# Mutating a minibinder against PsiF

The target is phosphate starvation-inducible protein PsiF, from Gammaproteobacteria.

Target sequence: MTVCSKDASAKALKGDERKAFMSSCLKKDAPAPEKKGLTPQQQKMGECNGQATQQSLKGDDRKKFMSACLKKQG

Starting binder: SLPMSKAENLELIQQLRNTVLDAIKGVNGSKDPKYIALHELAKKYAAEISAAEKKIEAMKASDKAAMSKIVDRAMDMALELNKLQKAILN

Every structure and binding outcome here comes from computation, with no laboratory measurement behind it.

## Step 1: A23N

The binder's A23, in helix 1, only grazes target Q42. Carrying A23N, the modelled complex appears about as stable as the starting one. Asparagine forms a hydrogen bond to Q42, which may only repay the cost of pulling both amides out of water. Alanine stays.

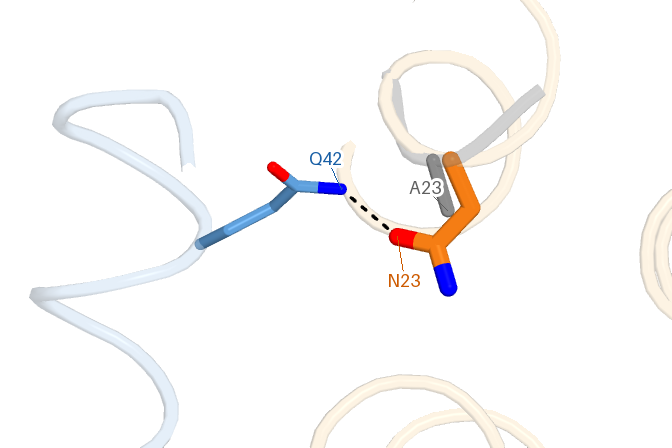
A23N beside target Q42, with the old side chain gray, the new one orange and target residues blue. Throughout, dashed lines are the polar contacts of just the one model drawn; a bond that most other predictions lack is treated as absent in the text.

## Step 2: D22S

Next door, binder D22 rests against target T39 and Q42. The prediction is that D22S may render the binder more potent than the start, so it is carried forward.

Serine hydrogen-bonds to T39 and touches target Q41. Binder A23, V27 and S30 gain contacts with target Q42, K36 and E34 respectively, while helix 3 gives up some packing. A small, neutral side chain probably lets helix 1 settle against the target's loop.

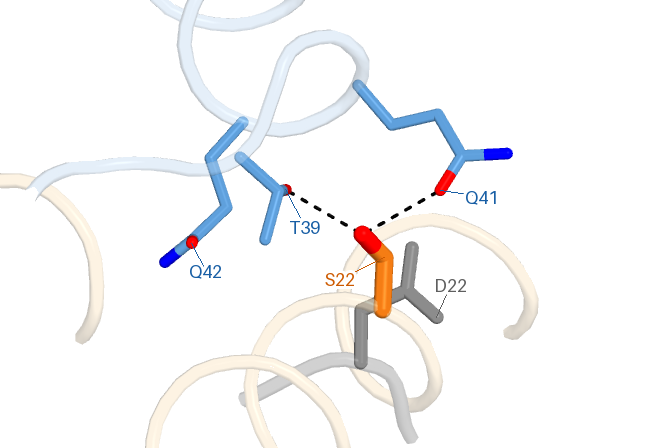
D22S with target T39, Q41 and Q42.

## Step 3: M4D

M4, in the binder's N-terminal loop, lies against target D60, K63 and K64, and its backbone hydrogen-bonds to D60. Here is the call for M4D: predicted binding is far below the best design so far.

Aspartate makes no lasting target contact, and distant contacts with target K36 vanish too. A short carboxylate probably cannot replace methionine along the lysines' hydrocarbon stems, and D60 may repel it. Methionine stays.

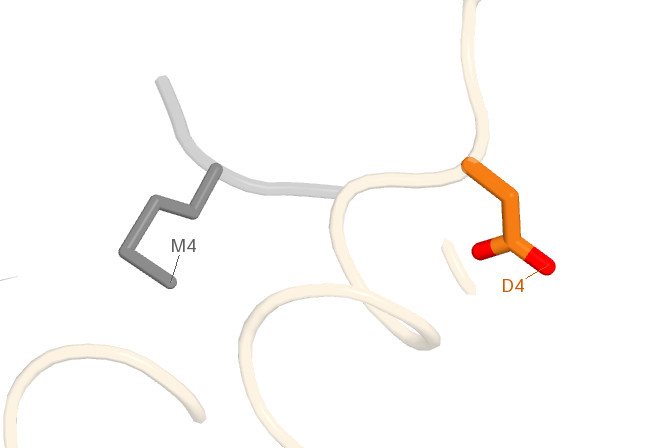
M4D, with the old binder laid onto the new pose and no target residue near enough to draw.

## Step 4: S22T

Binder S22 hydrogen-bonds to target T39 and touches Q41. Carrying S22T, the modelled complex appears less stable than with the best design so far, so serine is kept.

Threonine still touches T39, but its hydrogen bond moves to Q41, and binder A23, V27 and S30 lose packing. Both threonine and aspartate are bulkier than serine and fare worse, suggesting that space here is tight.

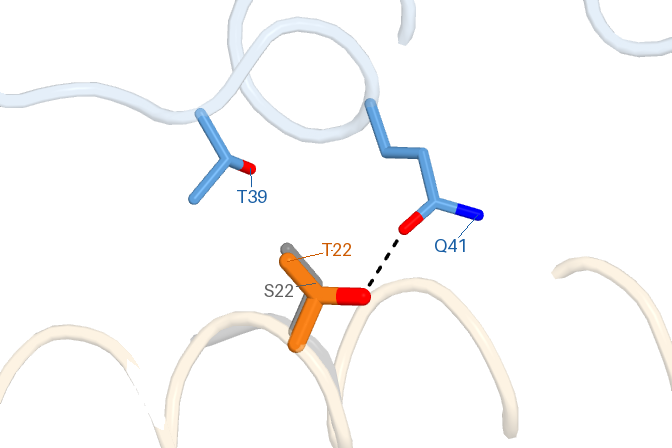
S22T with target T39 and Q41, the old binder superimposed on the new pose.

## Step 5: T19H

T19, in binder helix 1, sits against target Q42 and M45. T19H is predicted to make the binder less potent than the best design so far and is dropped.

Histidine reaches the same partners, but its neighbors suffer: binder Q15 and L16 lose target L70 and M45 respectively, and S22 loses its bond to target T39. The ring may wedge helix 1 away, outweighing some new packing by helix 3.

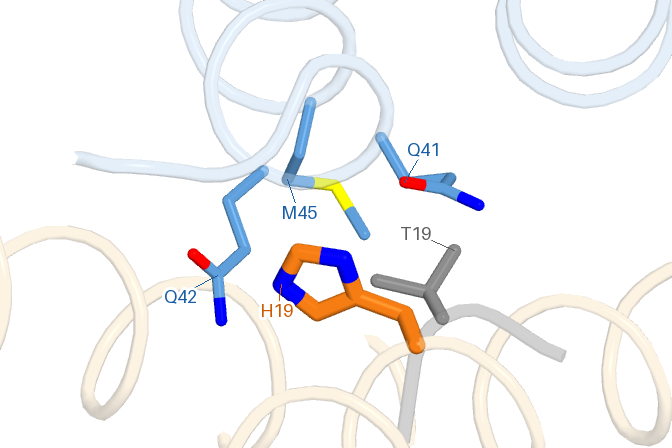
T19H with target Q41, Q42 and M45.

## Step 6: Y35E

Y35, in binder helix 2, leans on target K35 and K36 and hydrogen-bonds to the K36 backbone. The call for Y35E: predicted binding is down, so tyrosine remains.

Glutamate finds no steady partner despite the nearby lysines, and binder V27 and S30 also lose contacts with the target loop. Tyrosine's reach and broad ring seem to matter more here than opposite charge.

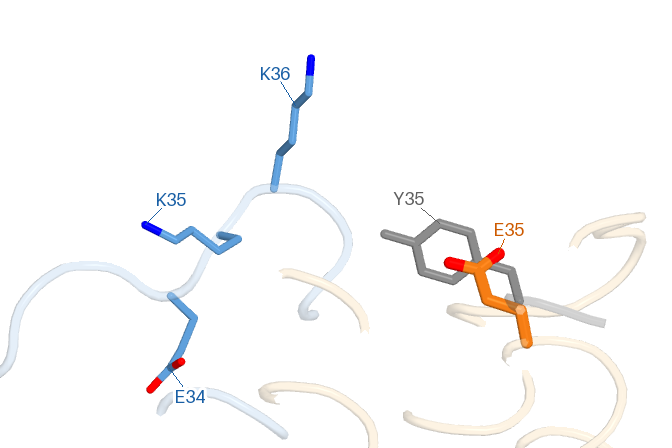
Y35E with target E34, K35 and K36.

## Step 7: N82Y

N82, in binder helix 3, hydrogen-bonds to the backbone of target Q42. With N82Y, the computed complex looks about as stable as with the best design so far.

Tyrosine trades that bond for packing against target L38, Q42 and G46, while binder K86 loses touch with L38. Gains and losses plausibly cancel, and asparagine stays.

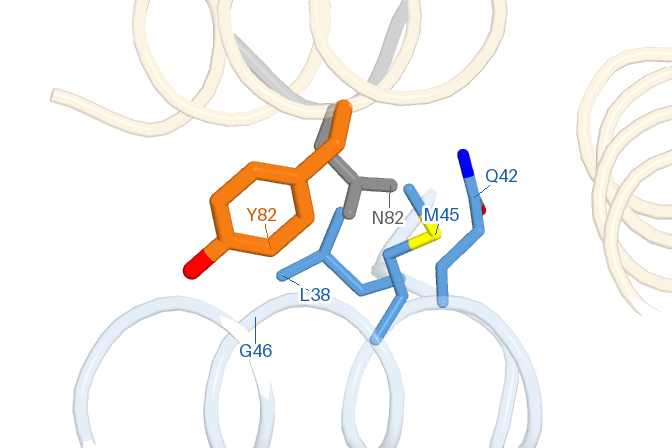
N82Y with target L38, Q42, M45 and G46.

## Step 8: G26F

G26, in binder helix 1, makes only glancing contact with target K36 and T39. G26F is expected to leave the binder less potent than the best design so far, so glycine is retained.

Phenylalanine meets target G37, but binder S22, A23 and V27 all lose packing. Helix 3 gains some, yet the ring probably props helix 1 away from the target.

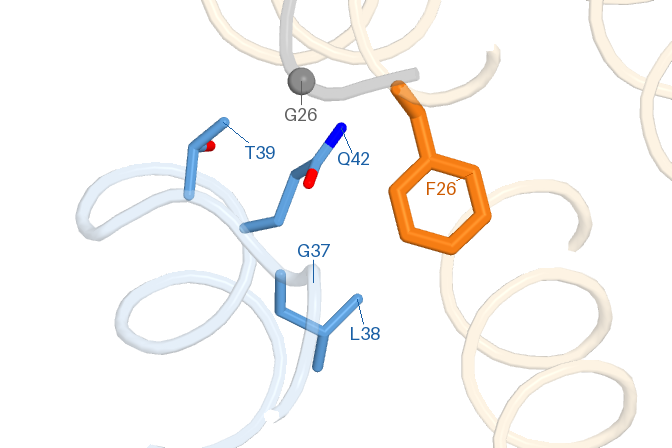
G26F with target G37, L38, T39 and Q42.

## Step 9: D32H

D32, in the loop after binder helix 1, just brushes target E34. For D32H, the call is that predicted binding is flat. Histidine holds no persistent contact, and removing the negative charge near E34 brings no evident benefit, probably because the position is peripheral. Aspartate stays.

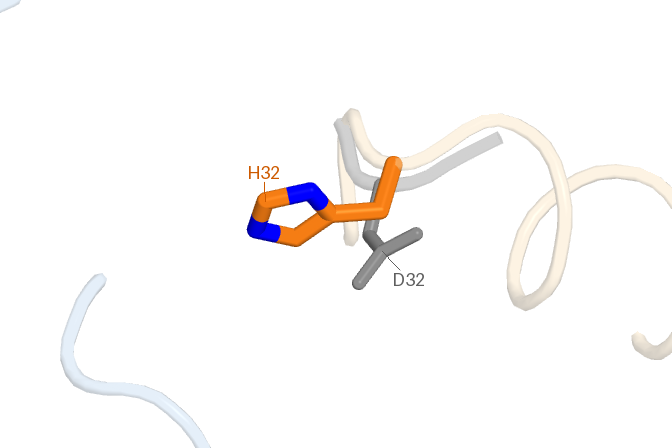
D32H, with the old binder overlaid on the new pose and no target residue close enough to show.

## Step 10: Q85H

Q85, in binder helix 3, touches target L38 and hydrogen-bonds to target Q42 and the backbone of K36 and G37. Carrying Q85H, the modelled complex appears more stable than with the best design so far, and the mutation joins D22S.

Histidine preserves those interactions and adds packing against G37, though binder L16 loses target M45. Its flat ring likely fits against the exposed glycine backbone while still satisfying the polar partners.

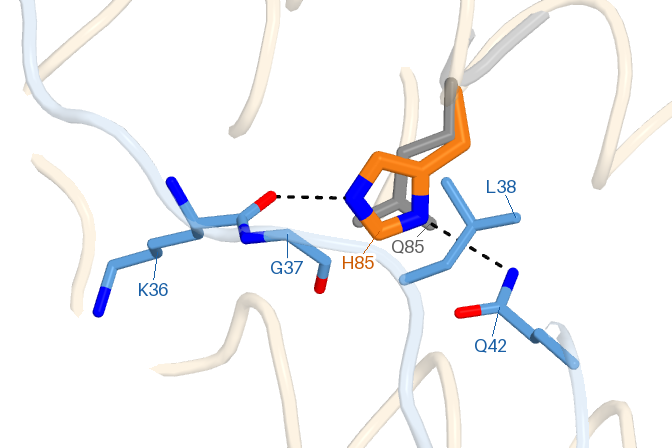
Q85H with target K36, G37, L38 and Q42.

## Step 11: S68A

S68, in binder helix 3, hydrogen-bonds to target D60 and K63. By prediction, S68A leaves the binder about as potent as the best design so far, and it is not adopted.

Only the position's backbone bond to K63 survives, and binder M4 loses its bond to D60, while binder L89 picks up target K35. The lost bonds may be worth little in competition with water.

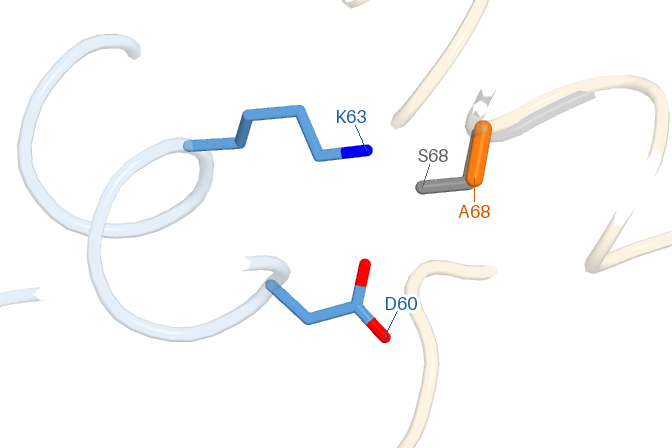
S68A with target D60 and K63.

## Step 12: E11K

E11, in binder helix 1, lies against target K71 and forms a salt bridge with it. Here is the call for E11K: predicted binding is essentially unchanged.

Like charges now sit close together, so the contacts do not explain the tie. Perhaps solvent screens these flexible side chains. Glutamate is kept.

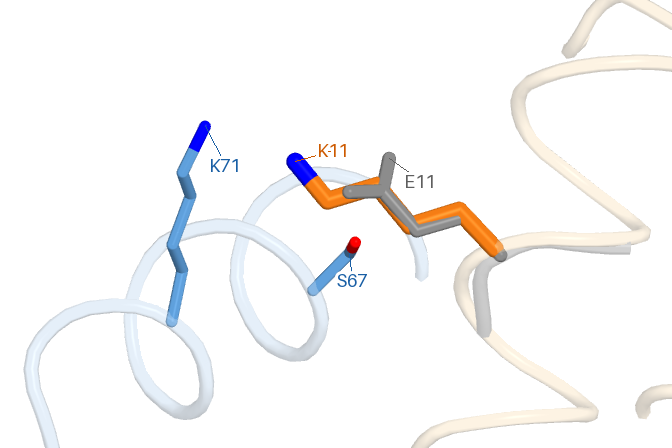
E11K with target S67 and K71.

## Step 13: Q15L

Q15, in binder helix 1, touches target S67 and L70 and hydrogen-bonds to the side chain and backbone of S67. With Q15L, the modelled complex seems about as stable as with the best design so far, so glutamine stays.

Leucine gives up the hydrogen bonds but nestles against target S67, L70 and K71. Binder E11 now bonds to S67, and L12 and L16 reach target M66 and M45 respectively, which probably compensates.

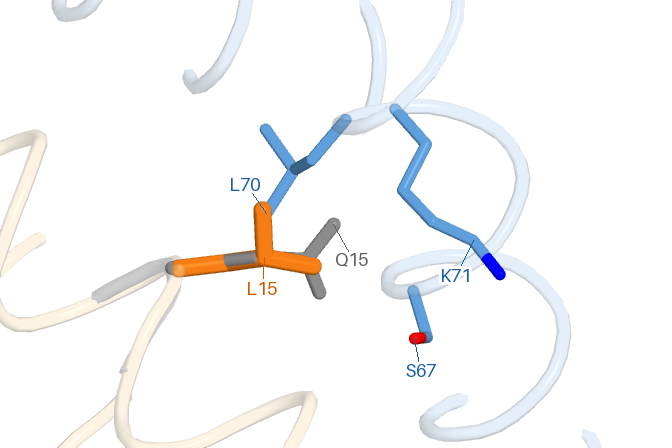
Q15L with target S67, L70 and K71.

## Step 14: L2F

L2, in the binder's N-terminal loop, hydrogen-bonds to target K64 through its backbone. L2F is predicted to leave potency level with the best design so far.

Phenylalanine keeps that bond and adds no packing, while binder M4 loses its bond to target D60. The side chain seems to matter little in this backbone contact. Leucine remains.

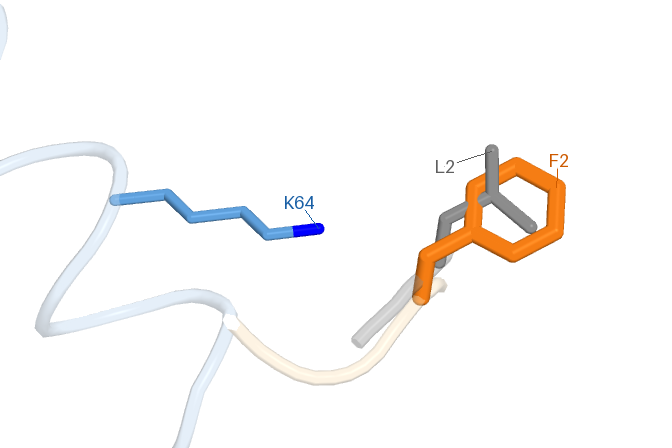
L2F with target K64.

## Step 15: A23M

Binder A23, in helix 1, now rests against target Q42. The call for A23M: computed binding is flat, and alanine stays.

Methionine also touches Q42. Binder M75 regains target K63, but H85 loses its hold on target G37. As with asparagine, a longer side chain seems to fit without offering a net gain.

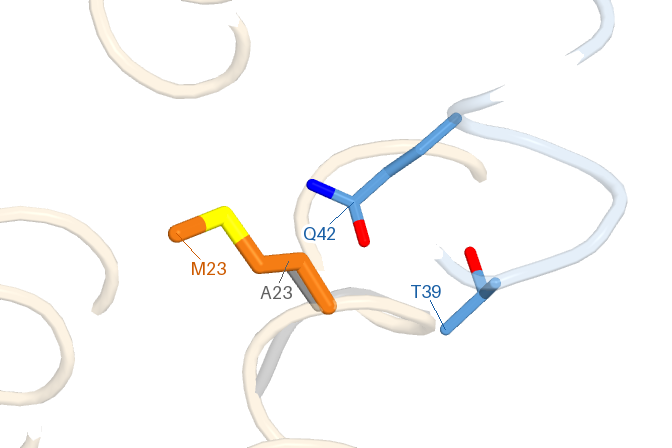
A23M with target T39 and Q42.

## Step 16: H85V

Binder H85 lies against target G37 and L38 and hydrogen-bonds to K36, G37 and Q42. In the model, H85V renders the binder less potent than the best design so far, so histidine is kept.

Valine retains the packing but none of the hydrogen bonds. Binder Q15 also loses its bonds to target S67, and V27 its contact with target K36. Glutamine, histidine and valine together suggest that this site rewards hydrogen bonding and packing combined.

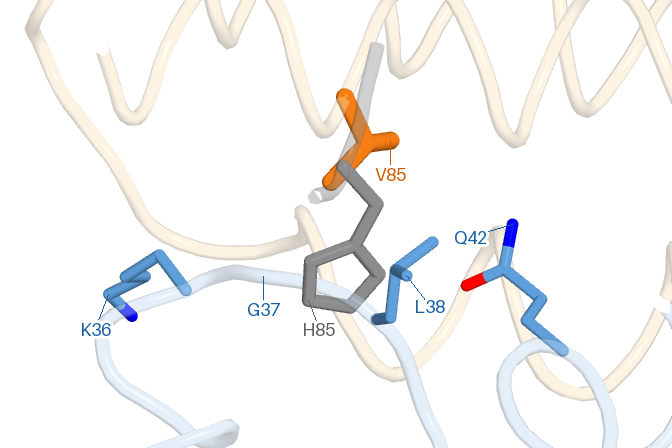
H85V with target K36, G37, L38 and Q42.

## Step 17: D32N

Binder loop residue D32 has only a faint contact with target E34. Carrying D32N, the predicted complex appears about as stable as with the best design so far. Asparagine likewise just skims E34, and the position again seems to contribute little. The mutation is not kept.

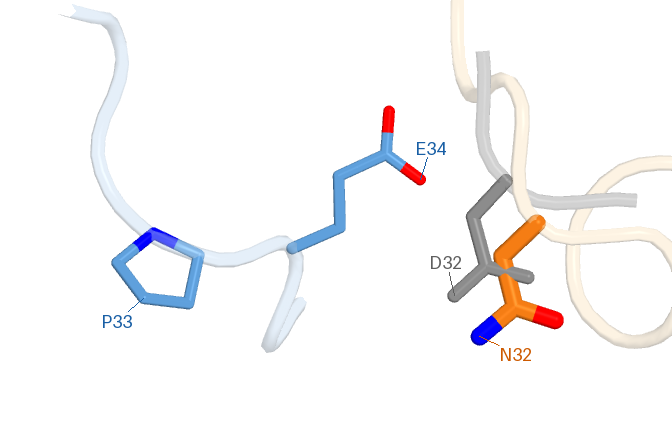
D32N with target P33 and E34.

## What PsiF wants from a binder

The best design overall carries D22S and Q85H, and its predicted binding is far better than the start's.

Final binder: SLPMSKAENLELIQQLRNTVLSAIKGVNGSKDPKYIALHELAKKYAAEISAAEKKIEAMKASDKAAMSKIVDRAMDMALELNKLHKAILN

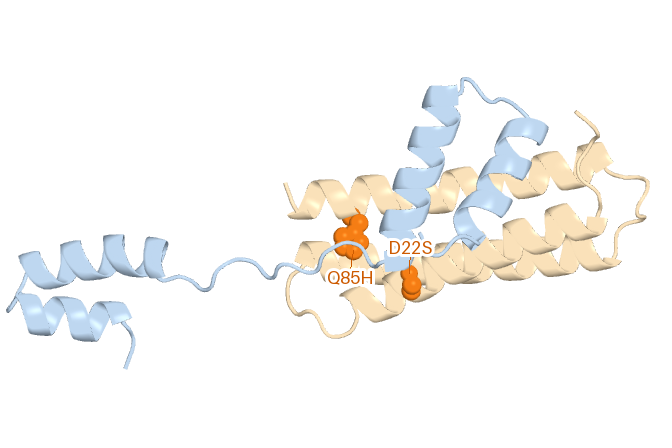
The final complex, with the target pale blue, the binder pale orange and the side chains changed by D22S and Q85H as orange spheres.

Along the target stretch from E34 to Q42, the predictions favor a close approach by compact helix 1 residues: threonine at binder position 19, serine at 22 and glycine at 26. They also favor rings that both pack and hydrogen-bond to the target's loop backbone, namely tyrosine at binder position 35 and histidine at 85. At the other end, they favor methionine's long, nonpolar side chain at binder position 4, against target D60, K63 and K64.

Binder positions 2, 11, 15, 23, 32, 68 and 82 tolerate the mutations tried, even where a hydrogen bond or salt bridge disappears. The predictions argue against extra bulk at 19, 22 or 26, losing the hydrogen bonds at 85, and an acidic residue at 35 or, above all, at 4.